Engineer: The target is shikimate kinase from Bacillota. Its site is a broad surface of helices and loops, faced by a 66-residue minibinder with two helices and a connecting loop.

The target sequence: MNLILCGMMGAGKTTIGIKIAELTGRRWYDTDGLIVDKHGKISDIFEYYGEAHFRKLETDIVKDLAKKDGLVISTGGGLVLKKENNEVLQKNGKIVFLRATLDTLSKRLKVDGERPLLQTSTESIRDRLARLLAERSPIYEHVADYIVDVDGKTPEEIAKEIVQLTNNVCGFEG

The starting binder: SEELRRRIAEIRERYFVMFLEMQEYELNRHGLGAYAEGGEEEIEAIAEEIAELLNRARERELAALQ

Predicted complex (target, then binder):
Amino acid sequence: MNLILCGMMGAGKTTIGIKIAELTGRRWYDTDGLIVDKHGKISDIFEYYGEAHFRKLETDIVKDLAKKDGLVISTGGGLVLKKENNEVLQKNGKIVFLRATLDTLSKRLKVDGERPLLQTSTESIRDRLARLLAERSPIYEHVADYIVDVDGKTPEEIAKEIVQLTNNVCGFEG
Amino acid sequence: SEELRRRIAEIRERYFVMFLEMQEYELNRHGLGAYAEGGEEEIEAIAEEIAELLNRARERELAALQ
């Protein structure tokens, strides 16, 4: 049984995924890291081959990982928005949505400030993040087998909660 | 036209999402991720480098629409 972590950028998918791997002896993978290792910088992929190609590379990685068992997989923020990826992953895995508030995400992403290249005259970075969160949250909630709130908890506490949730439910083989 | 304005908005939003995704990946790789404390100067330098790269790519893509 694979464990798949999803959620917004800044939810803690990498740190929590590594902690689960440490607690369980599971092997850990990061989908964005695997894409970078095999294909180069994500920005180069988007610029020279386009977003559709990047999403295809995500699906290729998902199909490869789904051939393995007992993994912890930290996913890029957009990966579970594609139905094909969820169907492939859920054949032998459980999706855990790491749910965070806007305040938590804003602090963790460190994207505030007055950098002209990323701001518009009419919308703050925080407001843009809020819109993205509102668009994505219903999808994450719909696809997830488990929802875990991360606010006010340590990565150790969250990882233990996930292990308990998934061991207790997966105790019956069948 | 409205179609051109919509396409421009879609491109700008895509580069914003790319910025967030690349920043998360790079910060985690440097041990400066979601639960790290300190490192604000290094975090800002990483974010600025990503923004500069993505701004150039975005402007090229926007220019190709015209």

Analyst: All structures and outcomes here are computed, and none is measured in an experiment. Each candidate is compared with the current lead, initially the starting binder.

Engineer: Does L53K push the predicted affinity up or down?

Analyst: Neither direction, it seems. Leu53, in the binder's second helix, rests against target Ser43. Lysine keeps that contact, hydrogen-bonds to the serine and forms a salt bridge with target Asp44. The cost of taking charged groups out of water may offset those additions.

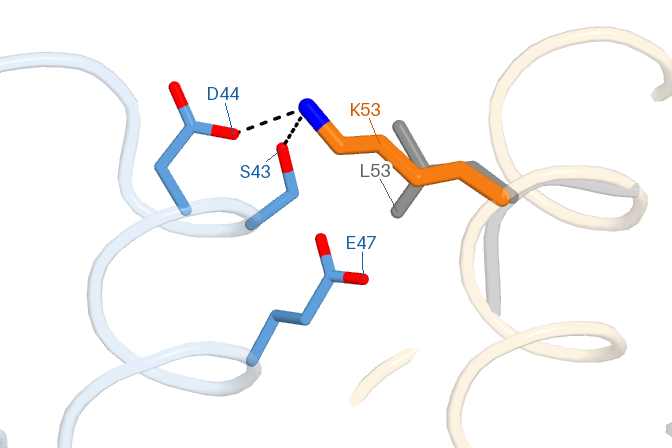
L53K, with the old side chain in gray, the new one in orange, and target Ser43, Asp44 and Glu47 in blue. These views use one predicted model apiece and draw its polar contacts as dashes; only those that persist from model to model count as bonds in the text.

Engineer: For modelled binding, is Y35Q an upgrade or a downgrade?

Analyst: A large downgrade. Tyr35, in the binder's loop, lies against target Thr15, Arg108 and Pro155 and hydrogen-bonds to Arg108. Glutamine still reaches Thr15 and Pro155 but loses the arginine, which bonds to the binder's backbone instead. The broad aromatic ring probably supplies a fit that a flexible amide cannot.

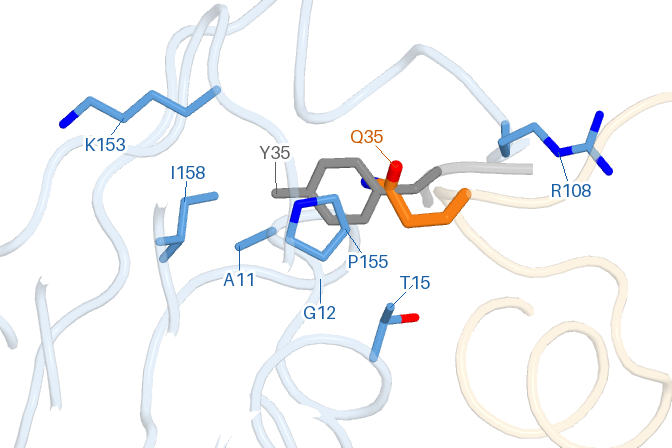
Y35Q among target residues including Thr15, Arg108 and Pro155.

Engineer: True or false: E13Y weakens predicted binding.

Analyst: False; it barely shifts. Glu13, in the binder's first helix, forms a salt bridge with target Arg131. Tyrosine instead leans on target Arg131 and Leu132 and hydrogen-bonds to Glu135, apparently an even trade.

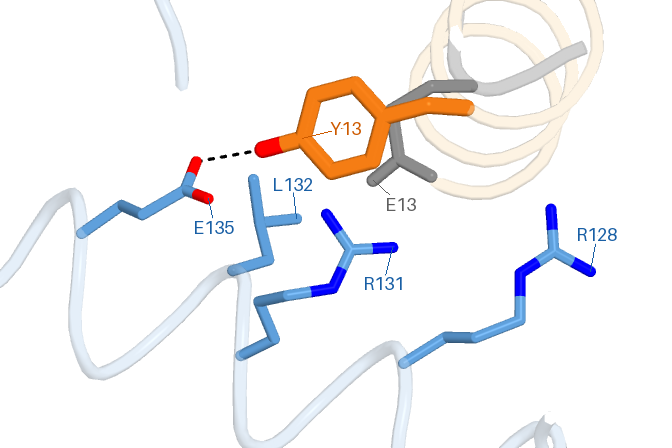
E13Y beside target Arg128, Arg131, Leu132 and Glu135.

Engineer: Does Y25N weaken or strengthen the modelled association?

Analyst: It does neither. Tyr25, in the binder's first helix, covers target Asp32, Gly33 and Val36, whereas asparagine touches target Ile42. Giving up the ring so cheaply suggests that it contributes little overall.

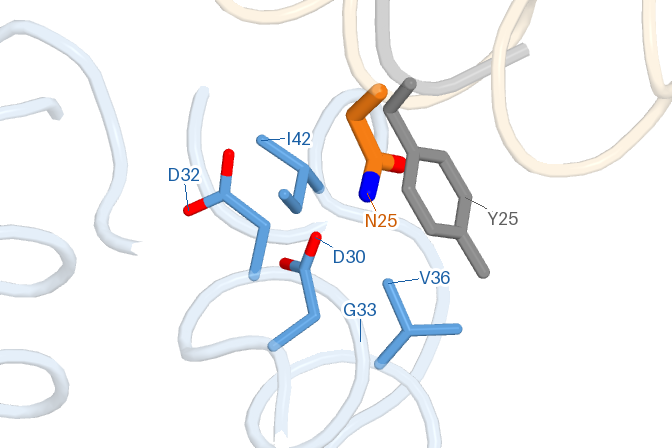
Y25N with target Asp32, Gly33, Val36 and Ile42.

Engineer: Would F16W be expected to bind any differently from the current lead?

Analyst: No, essentially no differently. Phe16, in the binder's first helix, meets target Ile125 and Arg128. Tryptophan keeps Arg128 and exchanges Ile125 for Leu129 and Leu132. This largely hydrophobic face of a target helix seems to accept either ring.

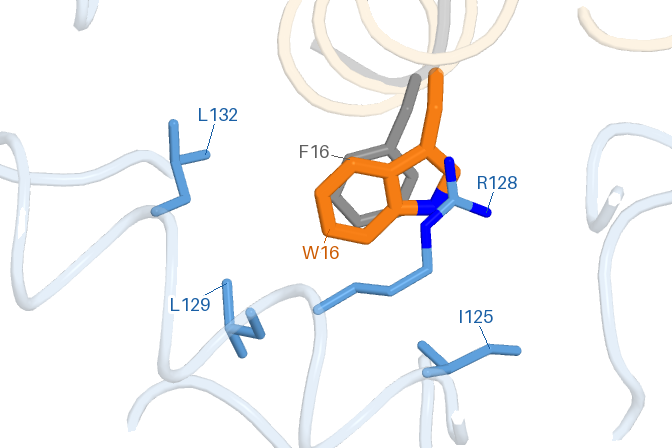
F16W against target Ile125, Arg128, Leu129 and Leu132.

Engineer: Is M22A predicted to strengthen or weaken binding?

Analyst: It is predicted to strengthen it, and this candidate becomes the current lead. Met22, in the binder's first helix, touches target Ser43, while alanine sits against target Ile42. Binder Met18, Leu20 and Leu27 gain contacts with target Glu51, Leu109 and Lys110 respectively, though binder Arg14 loses its packing with Glu51. A smaller side chain may let the helix settle more comfortably.

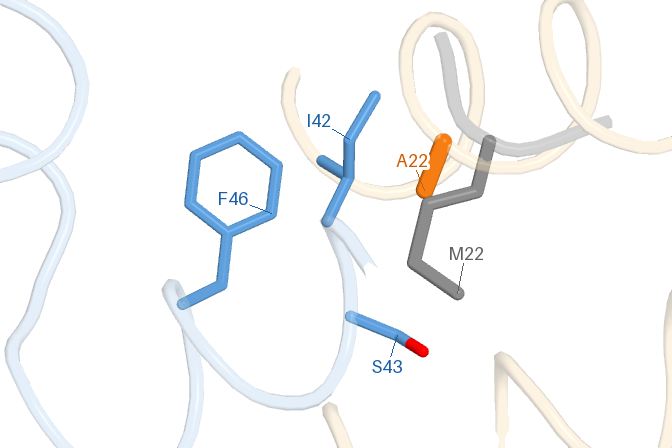
M22A near target Ile42, Ser43 and Phe46.

Engineer: Which way does N55W push the computed affinity?

Analyst: Neither way, it seems. Asn55, in the binder's second helix, only grazes target Leu117. Tryptophan makes fuller contact, and binder Glu44 gains a salt bridge with target Arg115, but binder Phe16 loses touch with target Leu129. These changes may cancel.

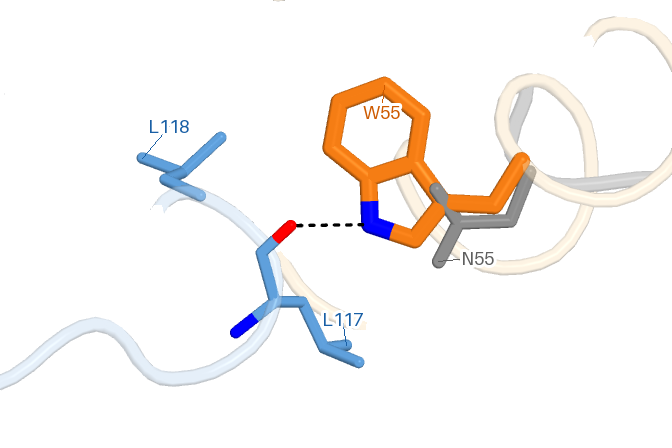
N55W beside target Leu117 and Leu118.

Engineer: Is F19I an upgrade or a downgrade for predicted binding?

Analyst: Neither; a sideways move. From the binder's first helix, both side chains reach target Leu118, so an aromatic ring appears unnecessary there. Nearby, binder Ala22 gains contact with target Ser43 and Phe46, while binder Gln23 loses its hydrogen bond to the backbone of target Leu109.

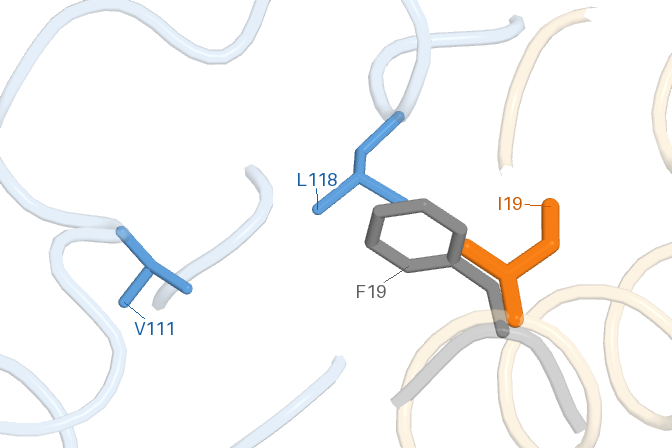
F19I with target Val111 and Leu118.

Engineer: True or false: Y25S makes a weaker binder in the predictions.

Analyst: False, it is predicted to be stronger, and the current lead becomes M22A/Y25S. Binder Tyr25 now spans target Asp32, Gly33, Val36 and Ile42. Serine keeps only Ile42, while binder Ala22 gains target Ser43 and Phe46. Less bulk may help this stretch of helix seat itself. Asparagine's lack of benefit could reflect its larger size or the presence of Met22 in that candidate.

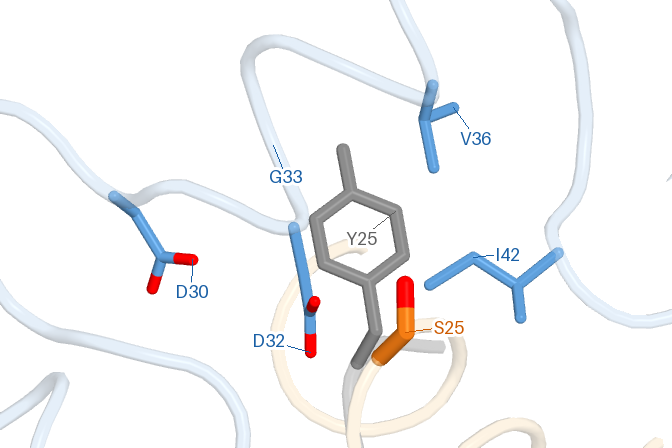
Y25S among target Asp32, Gly33, Val36 and Ile42.

Engineer: Does E24A weaken or strengthen the computed association?

Analyst: It does neither. Glu24, in the binder's first helix, touches target Met9, hydrogen-bonds to the Gly10 backbone and pairs with Lys13, but also sits near the target's negatively charged Asp32. Alanine retains only the Met9 contact. Relief from repulsion may balance the lost polar bonds.

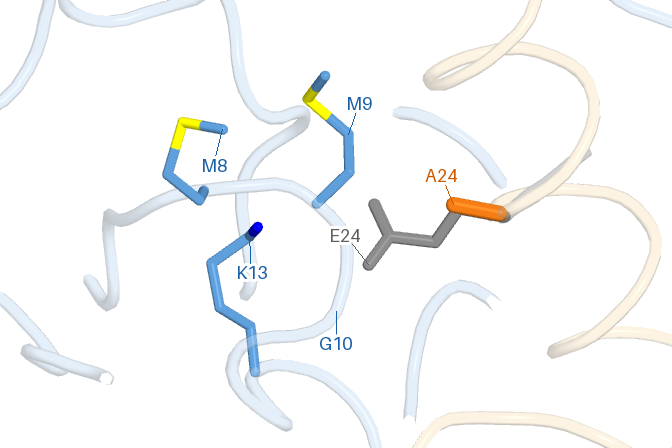
E24A next to target Met9, Gly10 and Lys13.

Engineer: Would A22R change how the current lead is predicted to bind?

Analyst: Yes, it is expected to bind far more weakly. Binder Ala22 nestles against target Ile42, Ser43 and Phe46. Arginine extends among target Ile42, Phe46 and Phe54 and forms a salt bridge with Asp32. Fitting a long, charged side chain into that hydrophobic patch probably costs more than the bridge returns, consistent with alanine also outranking methionine.

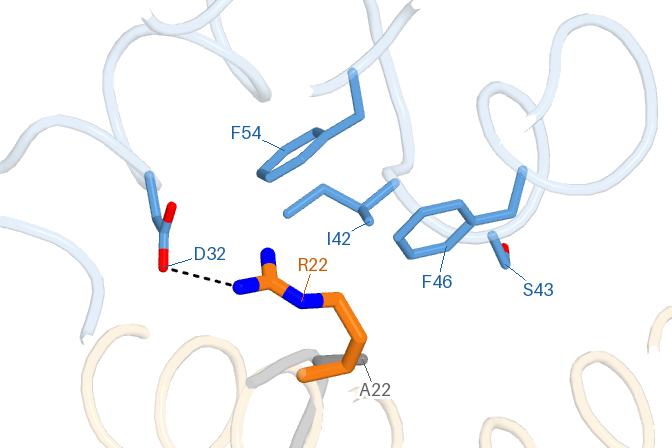
A22R amid target Asp32, Ile42, Ser43, Phe46 and Phe54.

Engineer: Is F19M predicted to strengthen or weaken binding?

Analyst: Neither; predicted binding stays about the same. Methionine preserves binder Phe19's contact with target Leu118, although hydrogen bonds elsewhere to target Leu109 and Lys110 disappear. Together with isoleucine, this suggests that several hydrophobic shapes will serve.

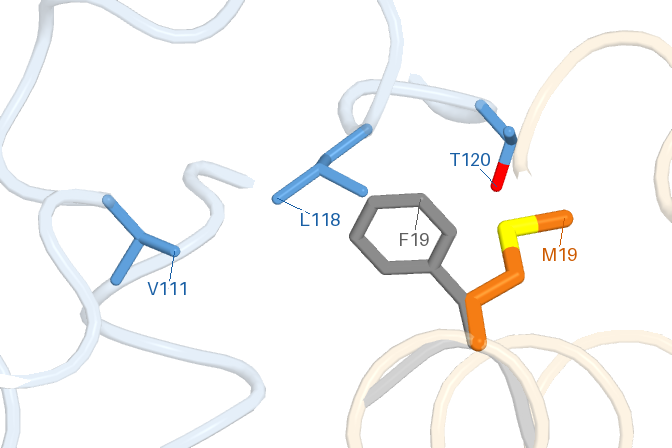
F19M near target Val111, Leu118 and Thr120.

Engineer: On the current lead, does L53K move predicted affinity up or down?

Analyst: Up, making M22A/Y25S/L53K the current lead. Binder Leu53 touches target Ser43 and Glu47. Lysine keeps both and adds a hydrogen bond to Ser43 and a salt bridge with Asp44, despite the target's positive Lys41 nearby. Those same bonds bring no gain in the starting binder, so their value may depend on how the smaller residues at binder positions 22 and 25 seat the helices.

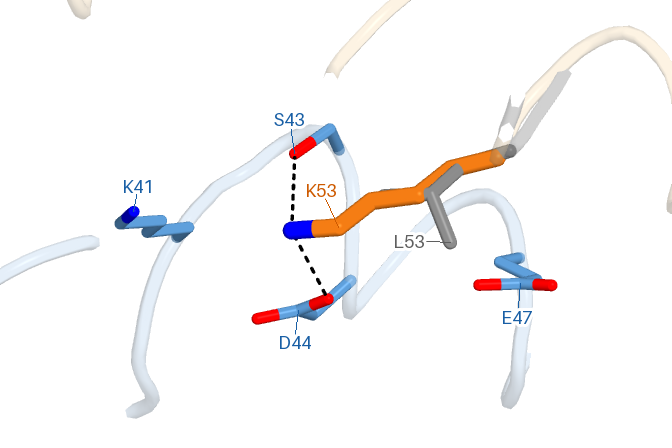
L53K with target Lys41, Ser43, Asp44 and Glu47.

Engineer: For computed binding, is N28D an upgrade or a downgrade?

Analyst: A sideways move. Asn28, in the binder's first helix, touches and hydrogen-bonds to target Thr14, and aspartate does likewise. Its new negative charge lies near target Asp30 without an evident penalty.

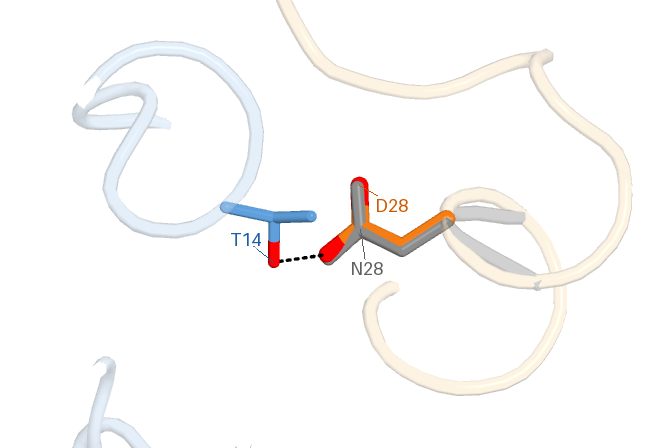
N28D beside target Thr14.

Engineer: True or false: E13K weakens modelled binding.

Analyst: False; it hardly changes. Binder Glu13 here forms salt bridges with target Arg128 and Arg131, and lysine pairs with target Glu135 instead. That helix offers partners of either charge, which may explain why glutamate, lysine and tyrosine all fit.

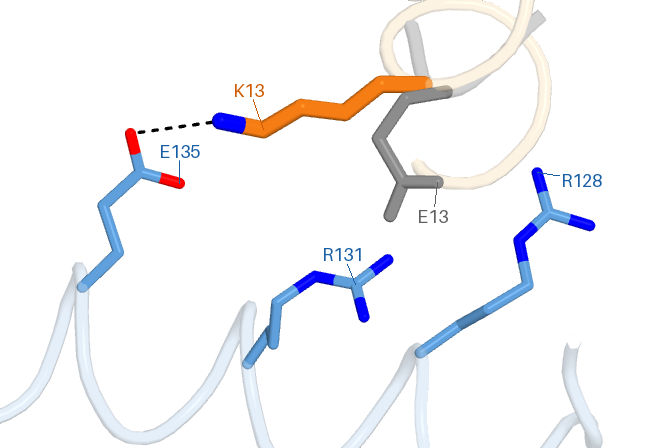
E13K facing target Arg128, Arg131 and Glu135.

Engineer: Does E44W weaken or strengthen the predicted association?

Analyst: It does neither. Glu44, in the binder's second helix, forms a salt bridge with target Arg115. Tryptophan lies against that arginine and target Leu117, apparently replacing charge attraction with packing of similar worth.

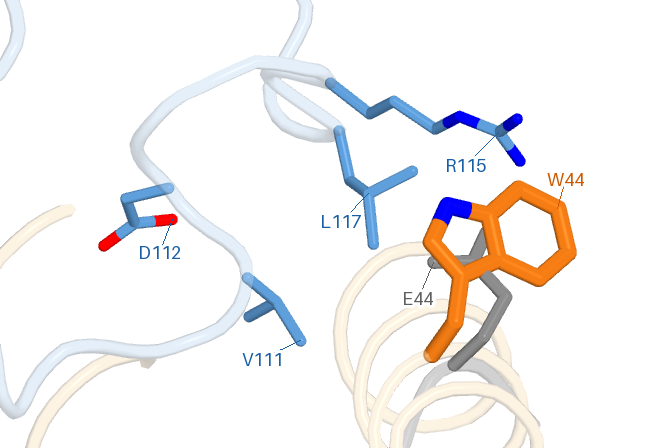
E44W near target residues including Arg115 and Leu117.

Engineer: Would R58L be expected to bind differently from the current lead?

Analyst: No, much the same. Arg58, in the binder's second helix, contacts target Leu117 and hydrogen-bonds to its backbone. Leucine keeps the contact without the bond, suggesting that the bond adds little.

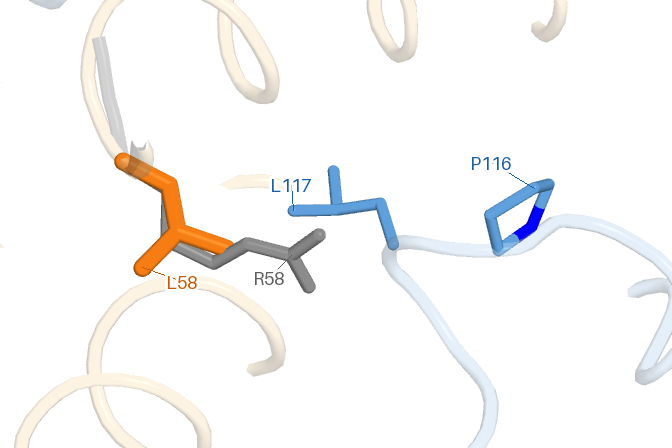
R58L alongside target Pro116 and Leu117.

Engineer: Is E21R predicted to strengthen or weaken binding?

Analyst: Neither; predicted binding holds about level. Glu21, in the binder's first helix, pairs with target Arg55 but sits near the like charge of target Glu58. Arginine reverses this, bridging to target Asp32 and Glu58 and touching Phe54 and Gly76 while approaching Arg55. Either charge meets both attraction and repulsion, which may explain the tie.

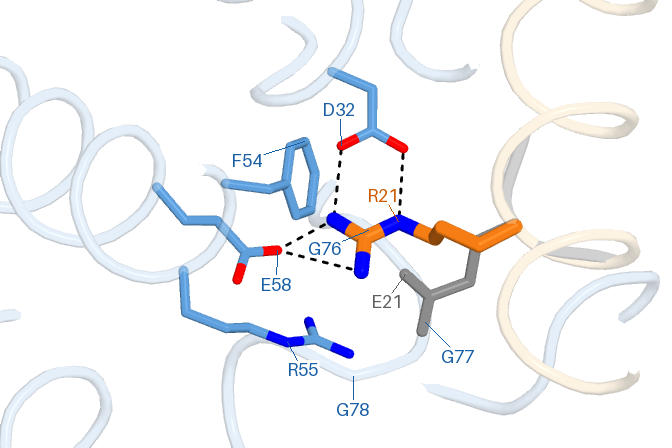
E21R among target Asp32, Phe54, Arg55, Glu58 and Gly76.

Engineer: Does M18I send modelled affinity up or down?

Analyst: Down. Met18, in the binder's first helix, reaches target Phe46 and Glu51, whereas isoleucine meets only Phe46. Binder Ala22 also loses Phe46, and binder Lys53 loses its hydrogen bond to target Ser43. The shorter, branched side chain probably fits less well and unsettles its neighbours.

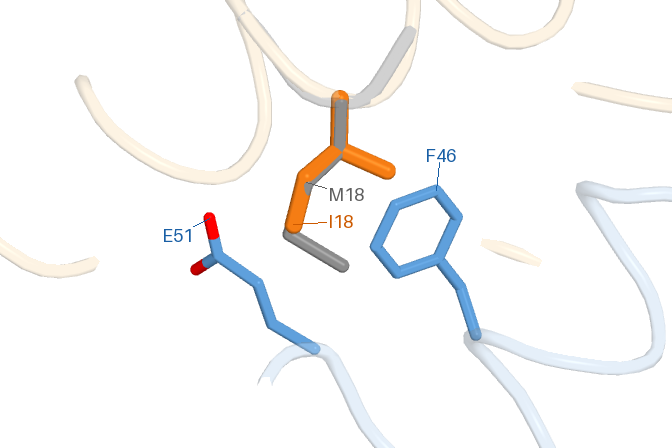
M18I against target Phe46 and Glu51.

Engineer: Which candidate ranks highest overall?

Analyst: M22A/Y25S/L53K, which is predicted to bind far better than the starting design and has a confidently modelled interface.

Its sequence: SEELRRRIAEIRERYFVMFLEAQESELNRHGLGAYAEGGEEEIEAIAEEIAEKLNRARERELAALQ

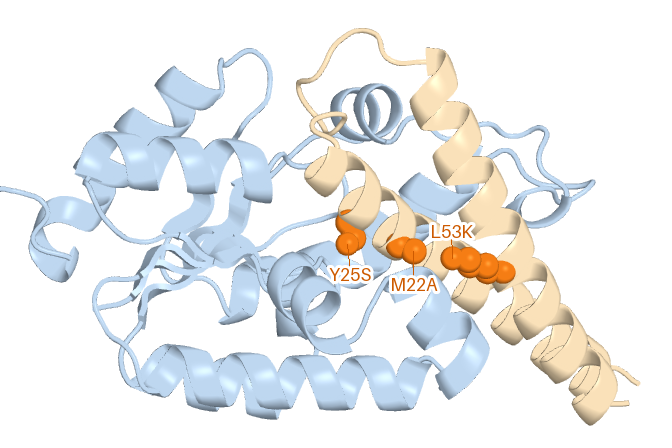
The whole final complex, with the target in pale blue, the binder in pale orange and the M22A/Y25S/L53K side chains as orange spheres.

Engineer: What does this target want from a binder?

Analyst: The predictions favor keeping binder Tyr35 against target Thr15, Arg108 and Pro155, and a close fit around target Ile42, Ser43 and Phe46. That fit calls for a flexible methionine at binder position 18 and small residues at 22 and 25, here alanine and serine. With those in place, lysine at 53 is favored opposite target Asp44.

Binder positions 16 and 19 accept the alternative hydrophobic side chains examined, while 13, 21, 24, 28, 44, 55 and 58 each tolerate a change of chemistry without gain. The predictions argue against long or charged side chains at 22, isoleucine at 18 and trading the ring at 35 for glutamine. On this surface, they favor a good fit over simply adding salt bridges.